# Substitutions in a minibinder against an Rsd/AlgQ family anti-sigma factor

The target is an Rsd/AlgQ family anti-sigma factor from Gammaproteobacteria.

Target sequence: MASDQPTSTDRRARSKERMAGLVSSRNETLALYSNLASNRPYTAGDQTEEMVRRFCQALVDYAATAHFQLYRYIVENKERRQAVLALAEQVYPQIAATTDAILDFNDRYDVAPLETRIGDLADDLSQLGELLADRIQLEDQVIEALDGAR

Starting binder sequence: MSRLAELIFETGFKLYQKLRPGYEGREDFVEFLAELLGISEEEAREMLEAGMTFEELKEEYRRRKSR

Predicted structure:
Amino acid sequence: MASDQPTSTDRRARSKERMAGLVSSRNETLALYSNLASNRPYTAGDQTEEMVRRFCQALVDYAATAHFQLYRYIVENKERRQAVLALAEQVYPQIAATTDAILDFNDRYDVAPLETRIGDLADDLSQLGELLADRIQLEDQVIEALDGAR
Amino acid sequence: MSRLAELIFETGFKLYQKLRPGYEGREDFVEFLAELLGISEEEAREMLEAGMTFEELKEEYRRRKSR
């Protein structure tokens, strides 16, 4: 069925597939962020609630995809282990902190009715946008290390 | 357990708690927990479905590590 041993080309193909899935999830999240962020002023209603709910779902899905896909690749690709592991140790605490903030945002907007939070939404989105930019910069360092460590 | 590994464990658990049942990331955490504790994925899933807290999972790791 599968070949007896994966080759360098096979590992590269699986790495590209995982990175494509991560980038796709990130792009979907950023698109939903942009739609929501540009839709001021906010009013509590079915459309705004749906936009927030879709964004929160994509946001958590993206954080999960990044968490589990980047770490599985690091573990599975032991030939690149030293350089990638050193970078991961350097940047992962910051990535983890952004994951905490993502989950806090989700808790604020997933649990309570939107009208109780609508007054905070603009400021919360502005802070989240800066956090996402920081996270993406860190993630891209890890992705580049995984891709370039050949 | 190293500091990086503990942070990965904790962050993965937090994500697990927010993912809906059947989502792929929940199974990824189950696999991680099973490997960490040296148990089957079924046993790991049962622990999580029983509502074990992160502190309880850490205590289980410590208990098994000391054997």

Nothing here is measured at the bench: every structure and every effect on binding is a computed prediction.

## Helix 1 and the loop that follows it

Do L4I, I8V and F29Q make the starting design a weaker binder? Yes, it is predicted to be weaker, so they are dropped. On helix 1, I4 keeps target E89 and Y92 and adds A88, while V8 keeps its partners and adds target V75. On helix 2, Q29 still meets target F68, but with a polar amide replacing an aromatic ring. That may be the cost, although the step cannot separate the three substitutions.

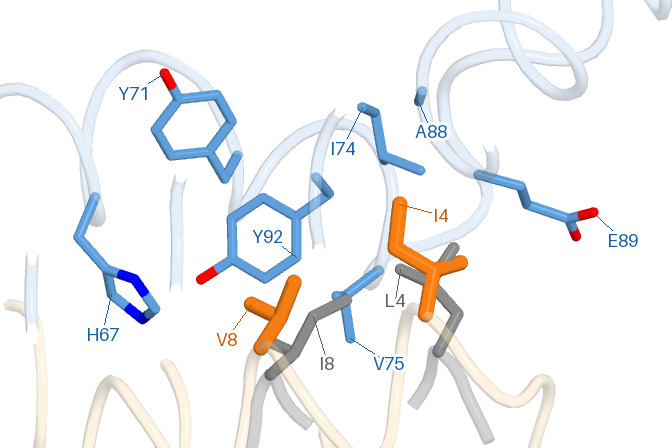
I8V and L4I near target H67, Y71, E89 and Y92, with old side chains in gray, new ones in orange and target residues in blue. The close-ups each come from a single predicted structure, whose polar contacts are dashed; some don't hold up in repeat predictions, and the text doesn't count them.

Is the G12D, R20L and F29L variant a stronger binder? No, it is predicted to be far weaker, and the starting design stays. Beforehand, G12 grazes target H67 and F68, loop residue R20 hydrogen-bonds to target Q57, and F29 rests on target F68. The variant cannot be placed reliably, so its contacts are unknown. Plausibly, a charged aspartate does not fit where glycine lets helix 1 approach the target.

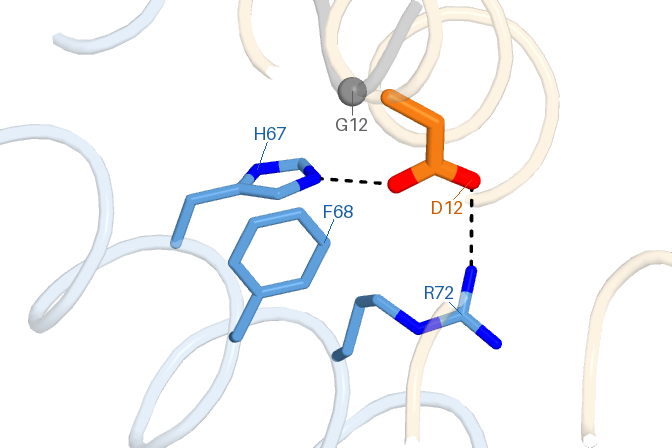
G12D beside target H67, F68 and R72.

What is the expected binding outcome of L7I with L19W? It is likely comparable to the starting design, which is retained. On helix 1, I7 holds target Y92 and P93 but loses A96. In the loop, L19 lies against target V60, whereas the bulkier W19 only brushes target D61. These lost hydrophobic contacts carry no evident cost here.

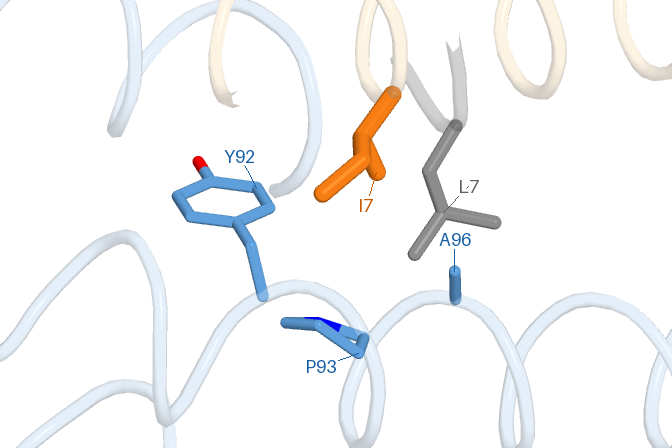
L7I beside target Y92, P93 and A96.

## Helix 2 and the start of helix 1

Is the G25L and E35H variant expected to keep, gain or lose binding? It is likely to keep it, and neither substitution is adopted. Both lie on helix 2. G25 hardly reaches target F68, while L25 contacts target D61 and T65; position 35 has no lasting partner before or after. Added contact alone does not guarantee a better design.

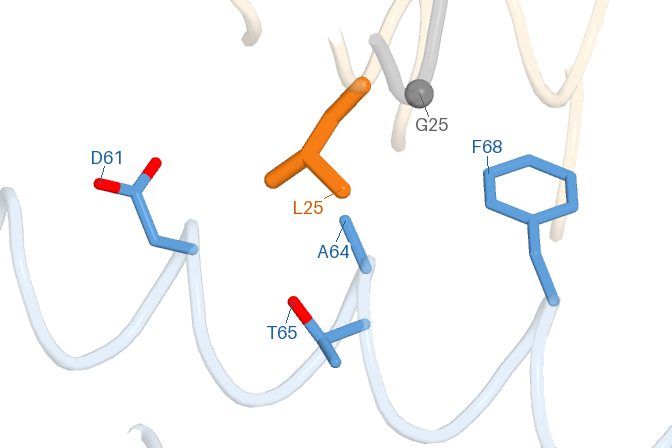
G25L near target D61, A64, T65 and F68.

Would L4F with F32M help or hurt the interaction? The pair is predicted to help, and this becomes the best design so far. F4 retains target E89 and Y92 and extends to I74 and A88. On helix 2, F32 has no stable contact, but M32 settles against target F68 and Y71. Hydrogen bonds also appear from binder T11, G12 and E35 to target Y92, H67 and Y71, respectively. The larger ring probably fills a hydrophobic hollow while flexible methionine adapts to the target's aromatic rings, but neither can be credited alone.

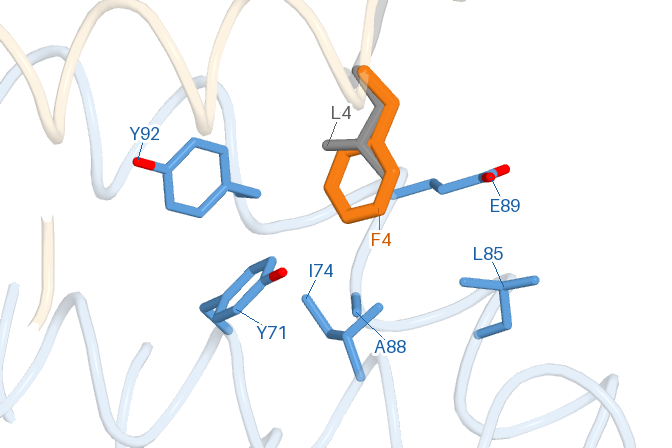
L4F among target I74, L85, A88, E89 and Y92.

## Along helix 1 and the charged rim

Do K18D and D28E weaken the best design so far? Yes, the modelled binding is weaker, and both are discarded. K18, at the end of helix 1, forms a salt bridge with target D107. D18 still touches target L103 but puts a negative charge beside that aspartate. Since position 28 on helix 2 keeps its contact with target F68, repulsion replacing attraction is the likelier explanation.

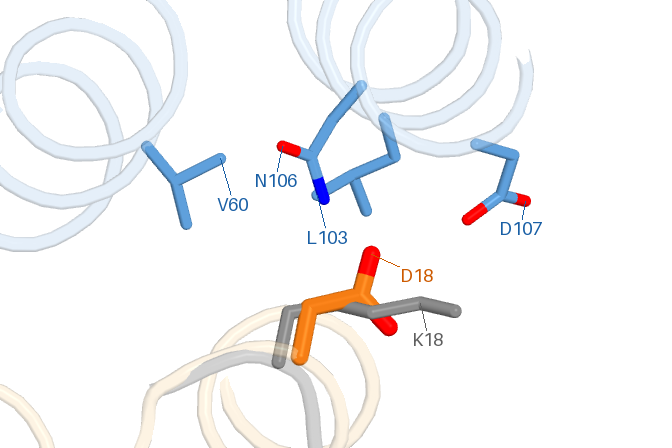
K18D near target L103 and D107.

Is the K18F, Y23R and F29V variant a stronger binder? No, it is computed to be weaker and is set aside. F18 spreads over target V60, L103, N106 and D107 but cannot form a salt bridge, while loop residue R23 gains one with target D61. The smaller V29 loses target F68, and binder T11 loses its hydrogen bond to target Y92. The gains apparently fail to repay the losses.

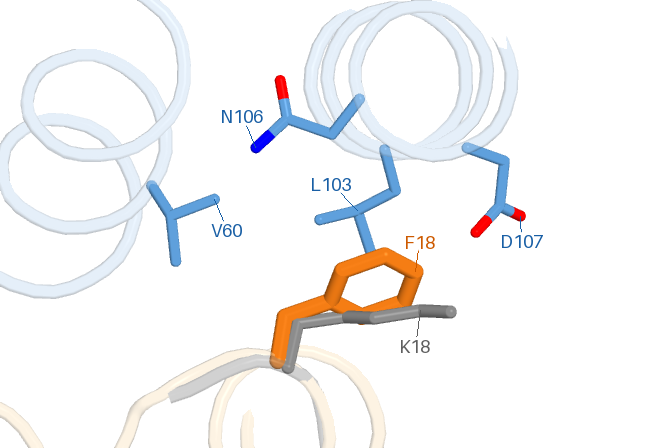
K18F beside target V60, L103, N106 and D107.

How is binding expected to change with F4L and L15F? It is likely impaired relative to the best design so far, which stands. Returning to leucine at position 4 gives up target I74. Farther along helix 1, F15 keeps the partners of leucine, target A63, A64, H67, T99 and L103, and adds F68. An underfilled hollow at position 4 or crowding at 15 could be responsible.

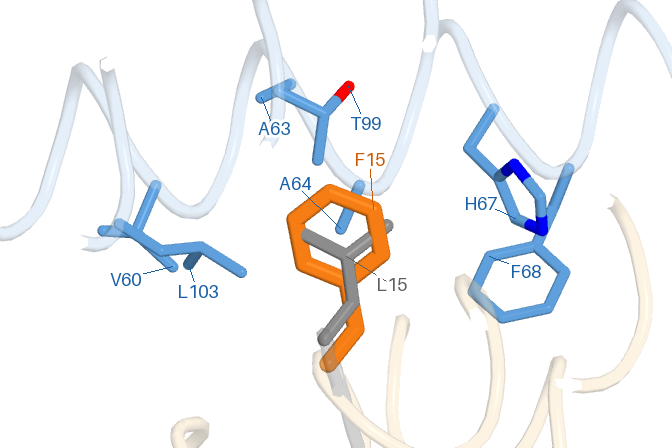
L15F among target A63, A64, H67, F68 and T99.

Should the L7I and K18D variant keep, gain or lose binding? It is predicted to lose binding and is not kept. I7 again lets go of target A96, D18 again faces the like charge of target D107, and binder T11 no longer hydrogen-bonds to target Y92. A second setback involving K18D strengthens the case for a positive charge there, without isolating it.

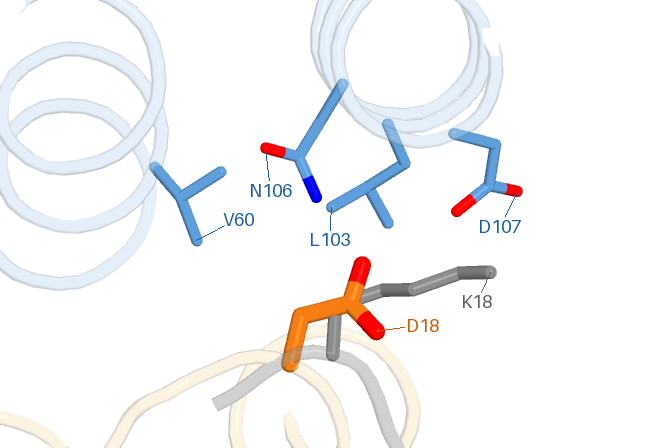
K18D with target V60, L103, N106 and D107.

Would L15E with E35Q help or hurt? The prediction is that they hurt, so both are dropped. E15 gains a hydrogen bond to target T99 but loses L103, and it brings a carboxylate into a largely nonpolar site, where shedding water is probably costly. Q35 gives up the hydrogen bond to target Y71 and only skims R72. Binder G12 also loses its backbone hydrogen bond to target H67, and binder F29 leaves target F68.

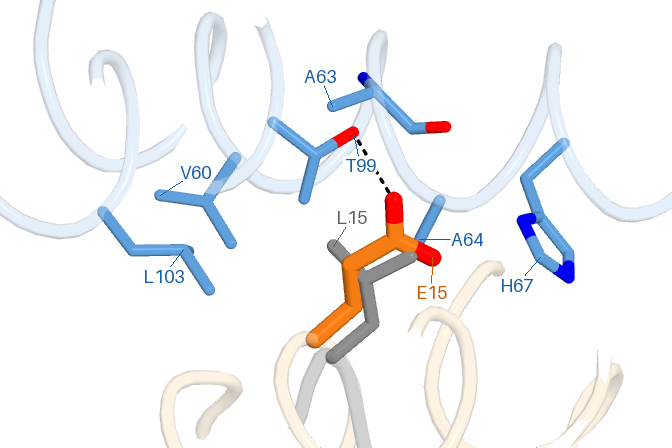
L15E among target A63, A64, H67, T99 and L103.

Do I8Q, R20A and E31R make a weaker binder? No, predicted binding is about unchanged, and the best design so far remains. Q8 keeps the backbone hydrogen bond to target H67 and still lies against Y71 and Y92. A20 loses target Q57, and on helix 2, R31 turns a salt bridge with target R72 into a meeting of like charges. Hydrogen bonds to target Y92 and Y71 also disappear. The contacts do not explain this tolerance.

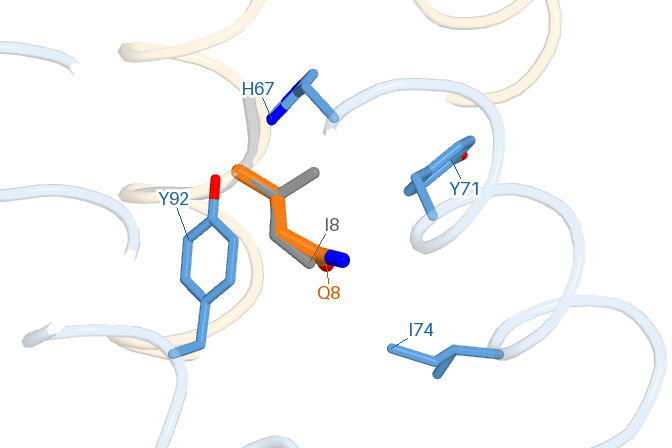
I8Q near target H67, Y71, I74 and Y92.

## Helix 2 and positions away from the target

Is the G25L, L36I and E59A variant a stronger binder? Yes, it is predicted to be stronger, and all three substitutions are carried forward. L25 rests against target D61, where glycine merely grazed target F68. Position 36 on helix 2 and position 59 on helix 4 have no consistent target contact before or after. Leucine and alanine may stabilize their helices, but G25L brought no gain earlier alongside E35H, so the source of the improvement is uncertain.

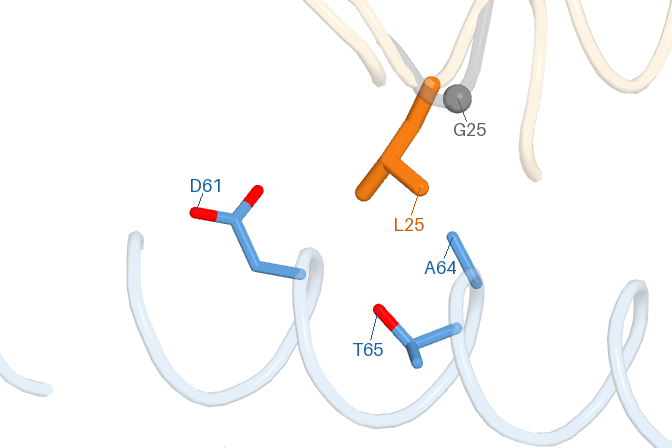
G25L beside target D61, A64 and T65.

What outcome is expected from E24Q, E56Q and R67Q? Binding is likely comparable to the best design so far, which is left unchanged. These binder positions lie on helix 2, helix 4 and the tail, and none engages the target with either side chain. Their charges seem to matter little to the interface.

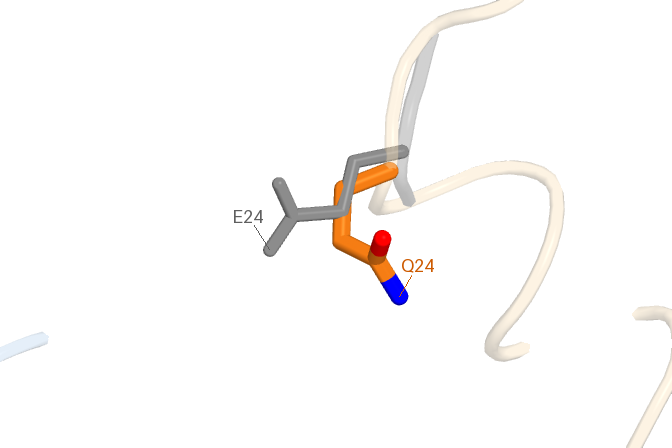
E24Q, with no target residue near enough to be drawn.

Is the L7I, R26Q and E46R variant likely to keep, gain or lose binding? It is predicted to lose a great deal and is discarded. I7 loses target A96, binder L19 loses target V60, and binder L25 adds target A64 and T65. Positions 26 and 46, on helices 2 and 3, make no lasting target contact in either form. Because L7I was tolerated alongside L19W, the contacts leave the size of this loss unexplained; an effect on the binder's own fold is possible.

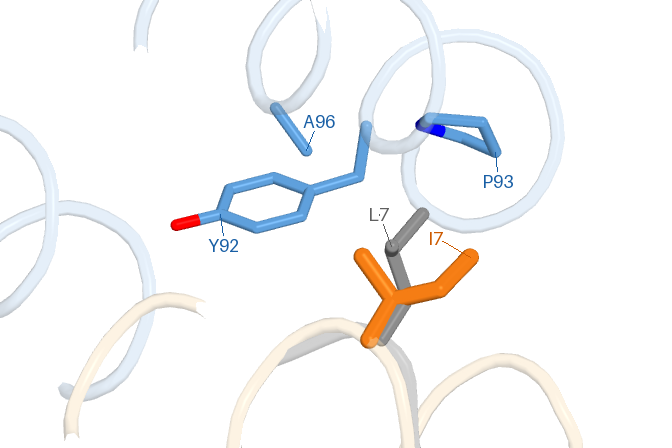
L7I with target Y92, P93 and A96.

## Around the target's aromatic residues

Would F4W, T11A and E35G help or hurt? They are expected to hurt, and none is kept. W4 reaches target V75 but loses L85. In the middle of helix 1, A11 gives up threonine's close fit against target H67 and T99. G35 removes the hydrogen bond to target Y71 and may loosen helix 2. Any of these could contribute.

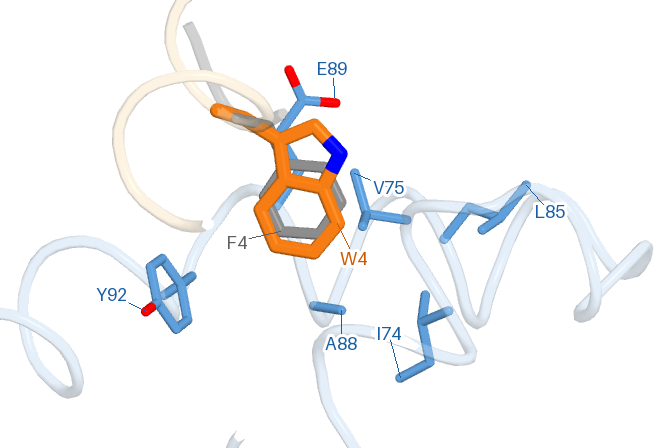
F4W among target I74, V75, L85, A88 and Y92.

Do F29L and M32F make a weaker binder? Yes, a far weaker one in the prediction, so F29 and M32 stay. L29 still touches target F68, and F32 still touches target F68 and Y71. Elsewhere, however, binder F4 loses target I74 and binder E35 loses its hydrogen bond to target Y71. A rigid ring at 32 with a smaller neighbor at 29 may shift how both helices sit.

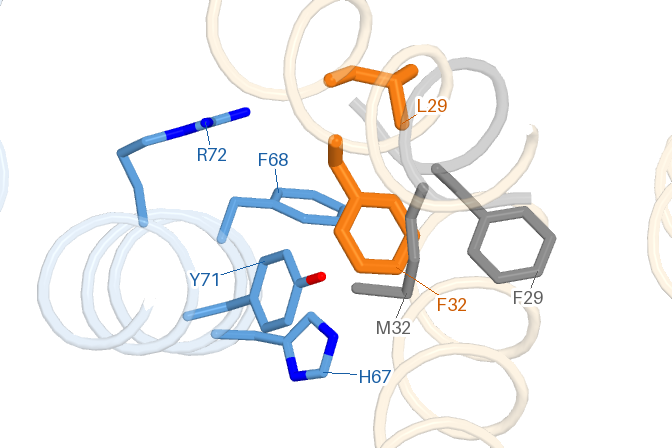
M32F and F29L near target H67, F68, Y71 and R72.

Is the T11S and F29Y variant a stronger binder? No, it is modelled as weaker and is dropped. Lacking threonine's methyl group, S11 loses target T99 and only brushes H67, Y92 and A96. Y29, with its added hydroxyl, no longer holds target F68. Binder L7 and L19 also lose target A96 and V60, respectively. Even conservative substitutions appear able to disturb this fit.

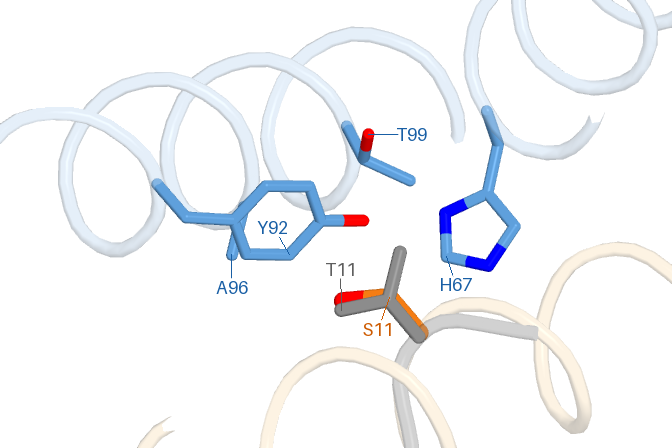
T11S near target H67, Y92, A96 and T99.

What is the expected effect of F4N, L15Y and F29N? Binding is likely to be greatly impaired, and the best design so far stands. N4 hydrogen-bonds to the backbone of target E89 but abandons I74, L85, A88 and Y92. Y15 adds hydrogen bonds to target T99 and R135, while N29 offers target F68 only a small amide. The new polar bonds probably cannot replace so much hydrophobic burial.

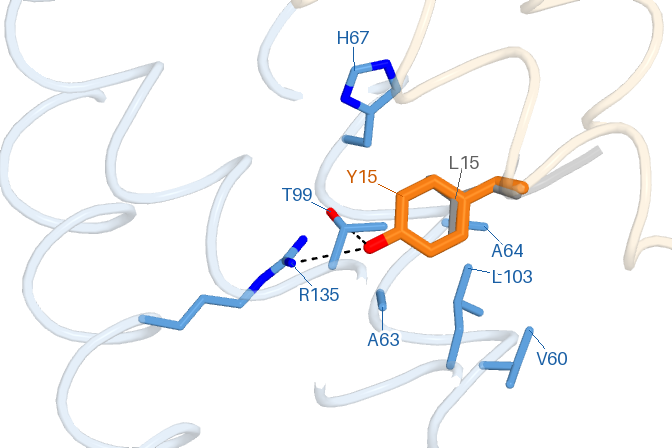
L15Y among target A63, A64, H67, T99, L103 and R135.

## The interface as a whole

The best design overall carries L4F, G25L, F32M, L36I and E59A. It is predicted to bind better than the starting design, with a confidently modelled interface.

Final binder sequence: MSRFAELIFETGFKLYQKLRPGYELREDFVEMLAEILGISEEEAREMLEAGMTFEELKAEYRRRKSR

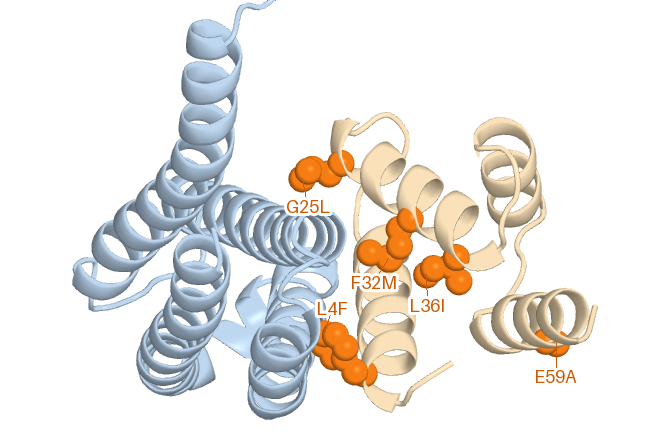
The final complex, with the target in pale blue, the binder in pale orange and side chains that differ from the start as orange spheres.

The predictions favor a largely hydrophobic face on helix 1. Phenylalanine at binder position 4 fills the site lined by target I74, L85, A88 and Y92, and leucine at 7 reaches target A96. Threonine at 11 and leucine at 15 fit against target H67 and T99, while glycine at 12 allows a close backbone approach. Position 8 appears more tolerant, accepting glutamine as well as isoleucine. At the rim, lysines at 14 and 18 pair with target D100 and D107, though position 14 is untested.

On helix 2, the predictions favor phenylalanine at 29 and flexible methionine at 32 against target F68, with binder M32 and E35 also engaging target Y71. Leucine at 25 adds a contact of uncertain value.

Every step combines substitutions, so preferences at single positions remain inferences. With that limit, the predictions argue against acidic residues at 12, 15 or 18, aromatic rings at 15 or 32, smaller side chains at 4 or 11, and any of the replacements tried for F29. They favor preserving a snug hydrophobic fit over trading it for extra hydrogen bonds.